Changing a nanobody against an XRE-family transcriptional regulator

A tyrosine, flanked on its helix by methionine, isoleucines and leucine, marks the site considered here. The target is a transcriptional regulator with an XRE-family helix-turn-helix domain, from an unclassified Thermoactinomyces. Every structure and binding outcome below is computed, not measured.

Target sequence: MEIFSERLRKLRELRGWTQKEVAEALHVDRKTVTGYESSGRTPRERDILVNLVKLFNTTSDYLFGITDDPSPRREQTMEEKLENDPYLQGILKQIESNRRFTEDKKKELRKQMIELYIQGLSDVD

Starting nanobody: QVQLVESGGGSVQAGGSLRLSCAASGVIDGIMLMGWFRQAPGKQREFVAAIDTGDGTPYYADSVKGRFTITRDNAKNTMYLQMDSLKPEDTAVYYCNALKLLDGTRLAFYWGQGTQVTVSS

Predicted complex (target, then binder):
């Protein structure tokens, strides 16, 4: 399996996103994202690669196996780290979907979001 | 855009009380959480209290539980922090924050300018 395909799939799965959702965010066909993850295809257009890097808050060096560190090169503010936190992004996606969740599940999701807010905006290590 | 304006800071002796206000204005639809953070000179910013704007559930740092009370007036879009039994270690600039959900899953964070609280021994 190509390193690009493996790392793209990992970044997507950490967030609980589907290939369709990634394709919509990148403004490409779903088959294009499937090709990236299954057949070892890589973006031929610079704009798609740039949008991938932005979408997943990572680097092309990570995606192509030059580094094992998925973190962006630039120091991020606490707000940027929180907005790009894969776990928070997954929670927000579930809240947005709002499909037949029990009241207990809805409360749990909001509690998890609040805990991340508290931790993420404190300057505590 | 959201603007947050804090008020109610000042100087008090230890054991005294203050009430902070944070009024939100602008495009306030989508604010999910509001909170108070504080920063003393030479220290890192720390969480004080937060309130869920949907159901009003409050959250507190351990250091202020039992002494501080956060509330919100939804009609006025104003959050309050009642600070009782103040200690010198509560001395800090207190900042209001709001978390707003934009479209999709994007977030915006808004900070007030801060209000000074000084507690003399």

Numbering is sequential along each chain. Initially, binder L33, F37, N97 and L99 surround that tyrosine, target Y117. Each mutant is made from, and compared with, the best design so far, called the incumbent.

The first mutant changes L to V at position 33 in CDR1 and A to K at position 108 in CDR3. According to the prediction, it binds far better than the start, and becomes the incumbent. Valine keeps leucine's contacts with target M113, I114 and Y117, while lysine only grazes target E83. Binder R45 gains a salt bridge to target E79, suggesting a subtle reseating that cannot be credited to either change alone.

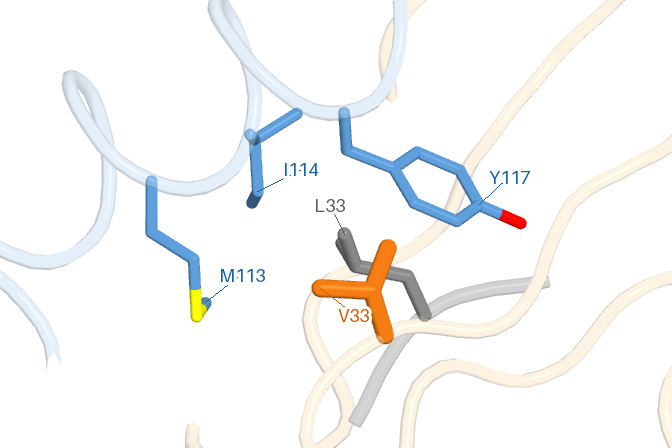
L to V at position 33, with the old side chain gray, the new one orange, and target M113, I114 and Y117 blue. Throughout, dashed lines are the polar contacts of just the one model drawn; the text follows the consensus of the predictions, so the two can differ.

With V to T at position 33, plus A to V at position 50 and T to D at position 53 in CDR2, predicted binding is weaker. The nanobody sits differently: positions 33 and 50 leave target Y117 for I91 and Y87, respectively.

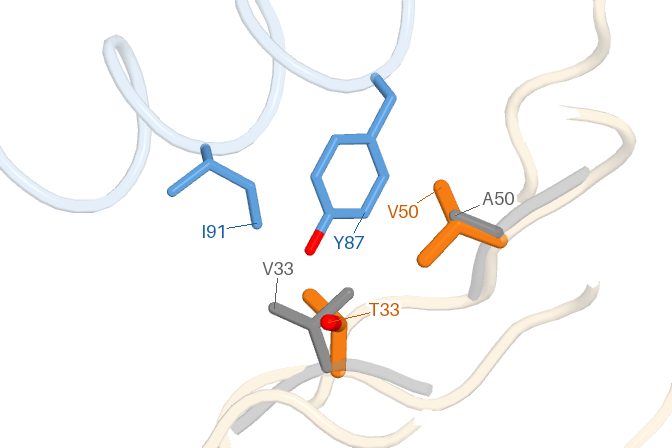
V to T at position 33 and A to V at position 50 near target Y87 and I91, old binder overlaid on the new pose.

The mutant with G to K at position 35 and N to S at position 97 shows far poorer computed binding, without a reliable pose. Both original residues hydrogen-bond to target Y117; lysine may crowd it, and serine may fall short.

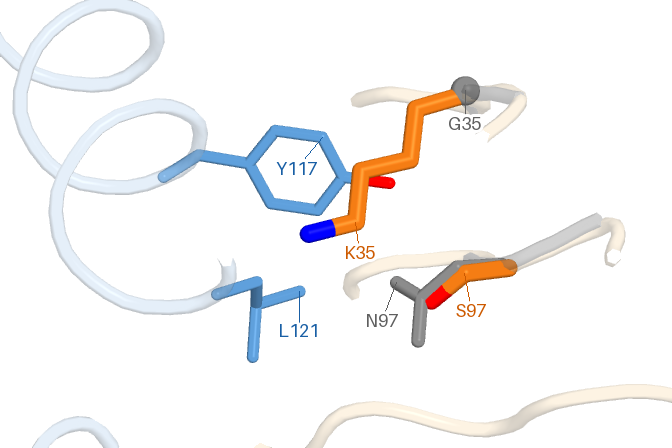
G to K at position 35 and N to S at position 97, placed on the earlier pose near target Y117 and L121.

The binder bearing Y to I at position 59, L to H at position 99 and L to N at position 107 is predicted to greatly underperform the incumbent. No dependable complex emerges. The old side chains cover target I114, Y117, L88 and L92, so lost hydrophobic packing is a plausible cause.

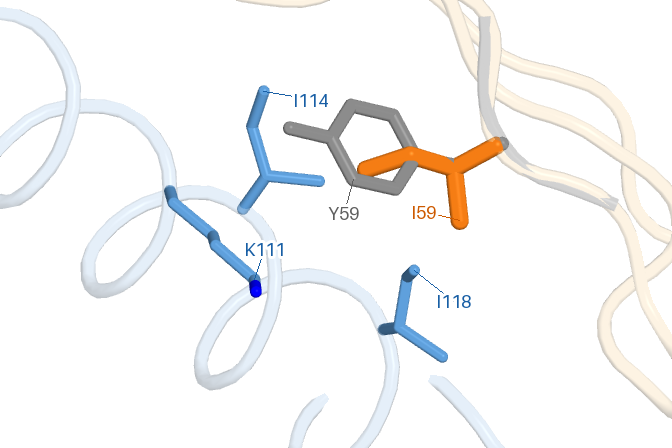
Y to I at position 59, placed on the earlier pose near target K111, I114 and I118.

Changing K to N at position 108 makes essentially no difference to modelled complex formation, so lysine stays. Its glancing contact with target E83 disappears, as does binder R45's salt bridge, suggesting that neither is decisive, or that binder T105's new hydrogen bonds to target Q89 compensate.

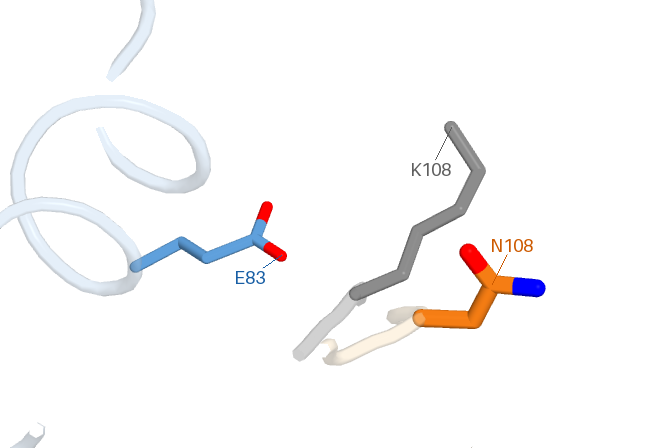
K to N at position 108 beside target E83.

For Y to W at position 59, L to N at position 107 and F to M at position 109, the predicted result is a gain, and all three carry forward. Tryptophan's larger ring extends tyrosine's contact with target I114 to K111, E115 and I118. Asparagine gives up target L88 but hydrogen-bonds to the backbone of E83. Methionine loses target Y117, keeps E79, L82, E83 and L121, and hydrogen-bonds to E83 through its own backbone.

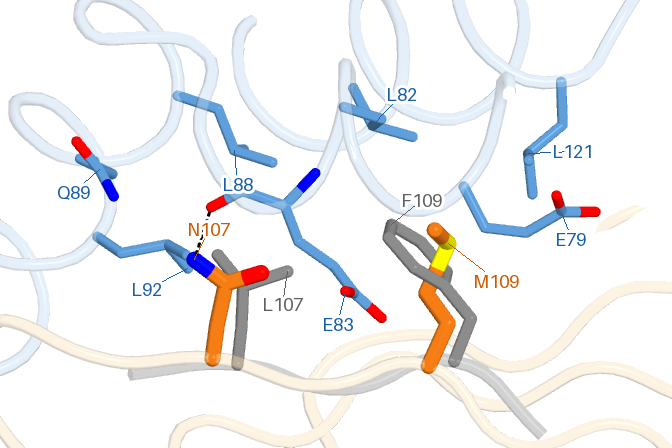
F to M at position 109 and L to N at position 107 among target E79, L82, E83, L92 and L121.

The mutant with M to D at position 32 and G to K at position 104 is predicted to bind far worse, and its placement is uncertain. Methionine rests against target L92, I95 and M113, a greasy patch that probably suits a carboxylate poorly, though the lysine may also contribute.

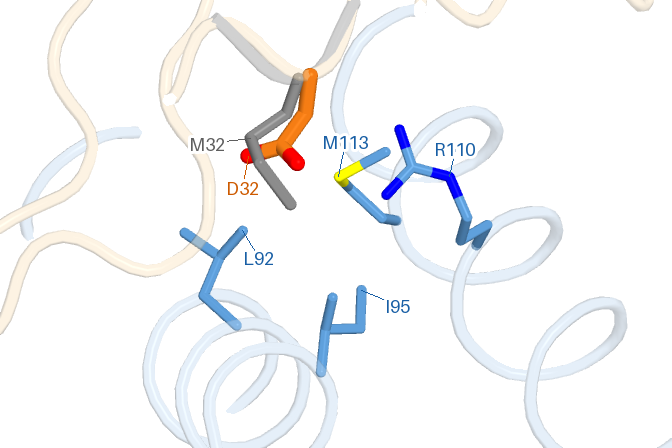
M to D at position 32, placed on the earlier pose near target L92, I95, R110 and M113.

With V to Q at position 33, L to F at position 99 and T to L at position 105, modelled binding is much weaker. The pose shifts, taking positions 33 and 99 from target Y117 toward I91. The larger side chains may not fit beside the tyrosine.

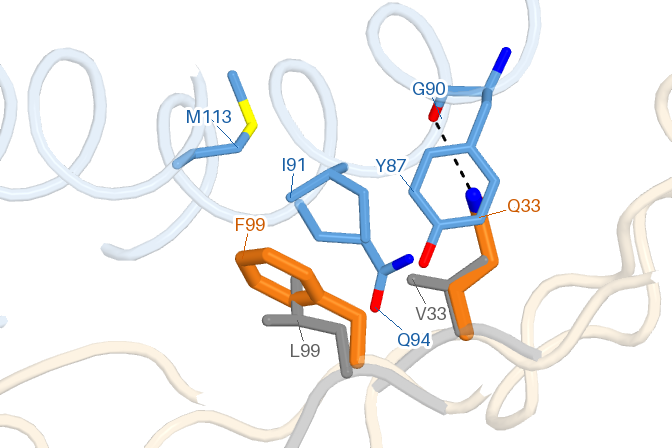
V to Q at position 33 and L to F at position 99 near target Y87, I91 and M113, old binder overlaid on the new pose.

Combining M to Y at position 32, N to Y at position 107 and M to D at position 109 gives far poorer predicted binding and no trustworthy pose. Among several possible causes, aspartate puts charge where methionine meets target L82, L121 and the acidic E79 and E83.

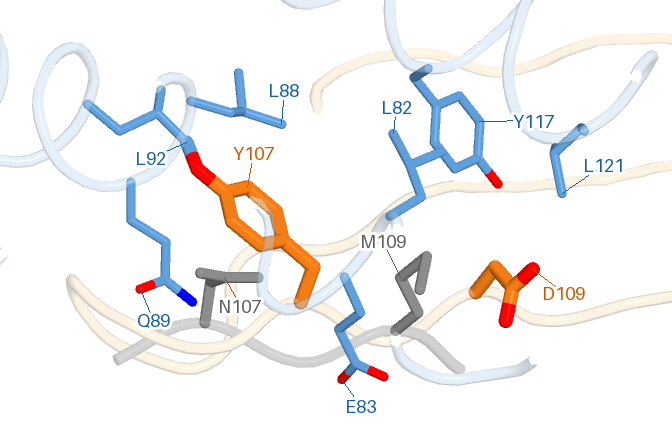
N to Y at position 107 and M to D at position 109 near target L82, E83, L92 and L121.

The binder bearing L to M at position 99, T to F at position 105 and K to S at position 108 falls far behind the incumbent in the prediction. Position 99 trades target Y117 for Y87 and M113, while position 105 loses target W17, A25 and L55 and merely brushes L116.

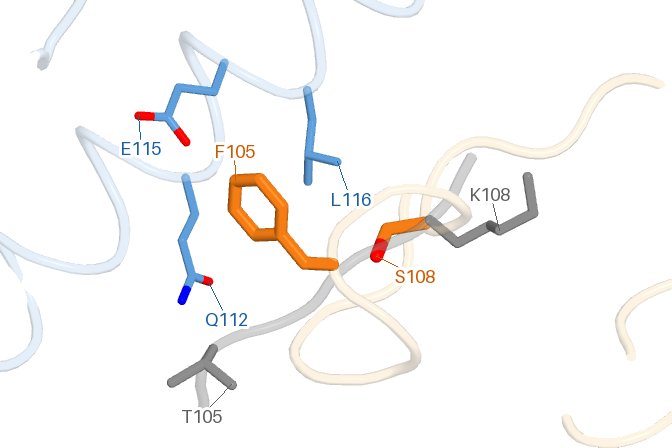
T to F at position 105 and K to S at position 108 near target Q112, E115 and L116, old binder overlaid on the new pose.

Reverting N to L at position 107 impairs modelled complex formation. The hydrogen bond to target E83 is gone, and leucine meets target L109, Q112 and M113 in a different pose. This single change supports asparagine in the present background, perhaps because its amide holds CDR3 in register.

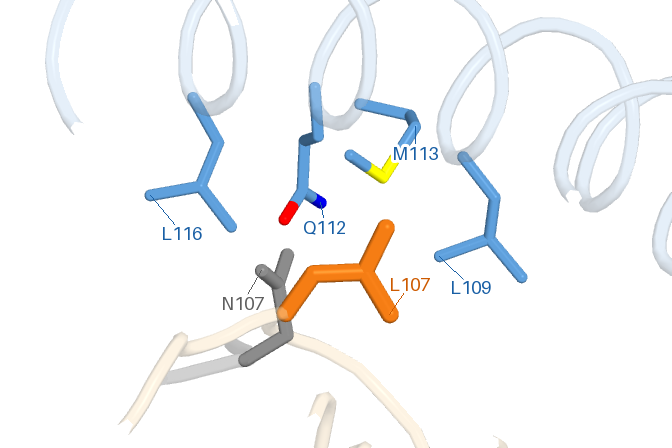
N to L at position 107 near target L109, Q112 and M113, old binder overlaid on the new pose.

For G to I at position 104 in CDR3, the computed verdict is a gain, giving a new incumbent. Glycine offers a backbone hydrogen bond to target E96; isoleucine instead lies against target E21, K93 and E96. Charged residues have nonpolar stems, which probably supply the packing surface.

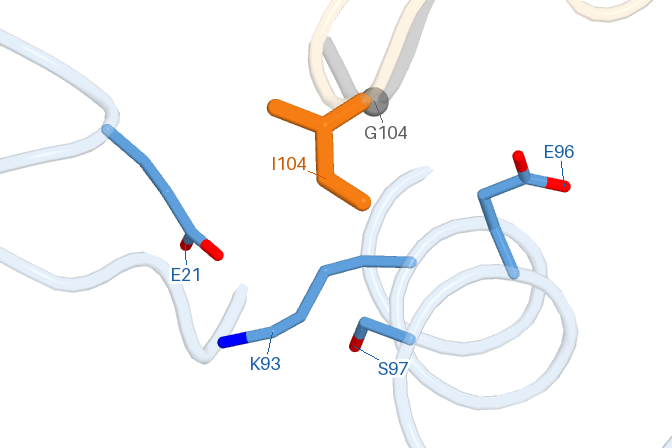
G to I at position 104 among target E21, K93, E96 and S97.

The mutant with G to W at position 35, I to Y at position 104 and M to H at position 109 is expected to bind far worse, with no reliable placement. Tryptophan may obstruct target Y117 where glycine's backbone bonds to it, and histidine may replace methionine's nonpolar packing poorly.

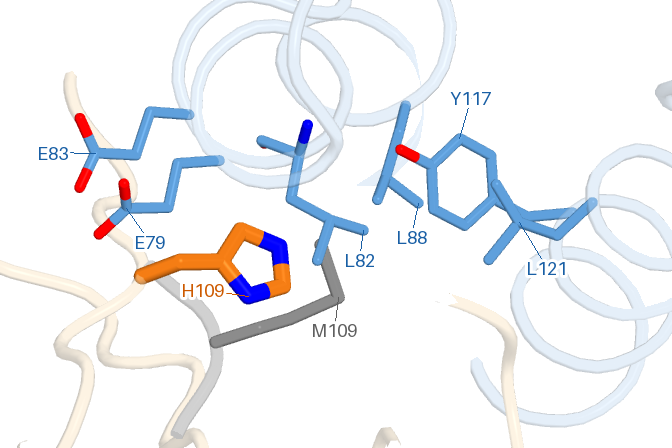
M to H at position 109 near target E79, L82, E83 and L121.

With V to A at position 33, D to G at position 52 and W to Y at position 59, predicted binding is much weaker and the pose uncertain. Each change shrinks a side chain touching target I114, and glycine cannot keep aspartate's salt bridge to target R110.

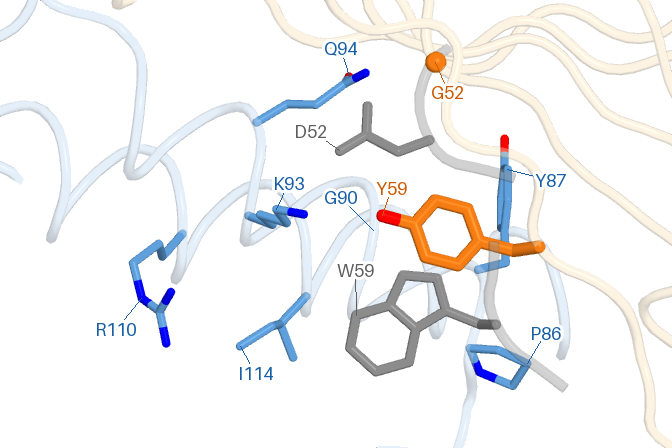
W to Y at position 59 and D to G at position 52, with target Y87, Q94, R110 and I114.

The mutant with only D to S at position 52 shows far poorer computed binding. The nanobody moves, and serine hydrogen-bonds to target Q94. Aspartate's pairing with target R110 therefore looks like an anchor that a neutral hydroxyl cannot replace.

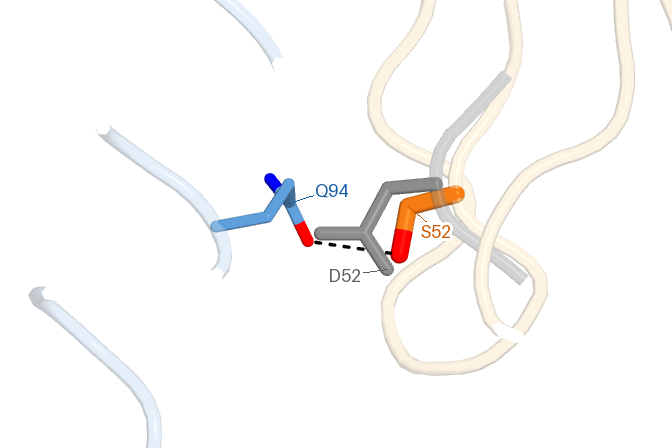
D to S at position 52 near target Q94, old binder overlaid on the new pose.

The binder bearing T to I at position 105 and M to D at position 109 is predicted to fare much worse, without a convincing pose. Threonine's fit against target W17 and A25 may suffer, and aspartate again brings negative charge toward target E79 and E83.

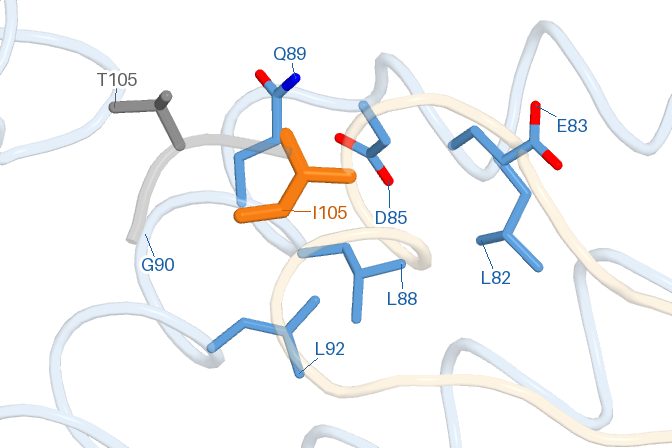
T to I at position 105, placed on the earlier pose with target E83, L88, Q89 and L92.

Changing L to V at position 99 causes a large loss in modelled binding. Valine still touches target Y117 but no longer reaches L88; binder V33 also loses target M113, and binder I104 loses target E96. Leucine's length and shape seem to matter beyond hydrophobicity alone.

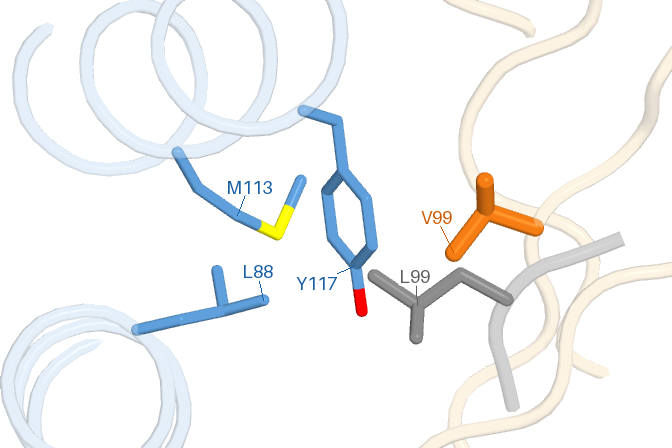
L to V at position 99 near target L88, M113 and Y117.

The best design carries V33, W59, I104, N107, K108 and M109, and is predicted to bind far better than the start, with a confidently modelled interface.

Final sequence: QVQLVESGGGSVQAGGSLRLSCAASGVIDGIMVMGWFRQAPGKQREFVAAIDTGDGTPWYADSVKGRFTITRDNAKNTMYLQMDSLKPEDTAVYYCNALKLLDITRNKMYWGQGTQVTVSS

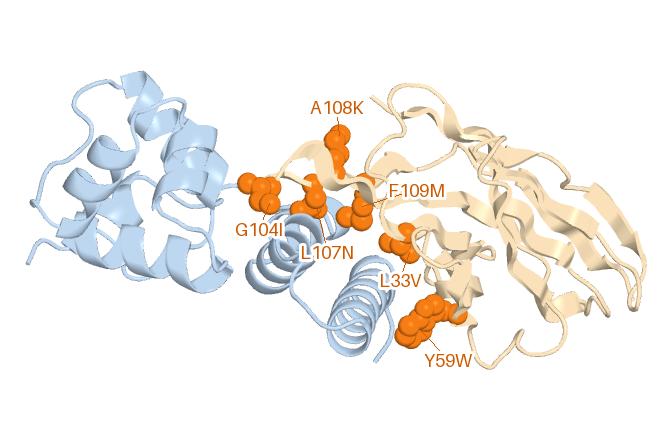
The final complex, target pale blue and binder pale orange, with side chains that differ from the start as orange spheres.

The predictions favor a snug enclosure of target Y117 by binder V33, G35, F37, N97 and L99. Single changes give the clearest guidance for the binder: aspartate at 52 to pair with target R110, leucine at 99, isoleucine rather than glycine at 104, and hydrogen-bonding asparagine at 107. Position 108 accepts lysine or asparagine. Combined changes point more tentatively to a broad aromatic at 59 and methionines at 32 and 109. They also argue against bulk at 35, polar residues at 33, and negative charge at 32 or 109.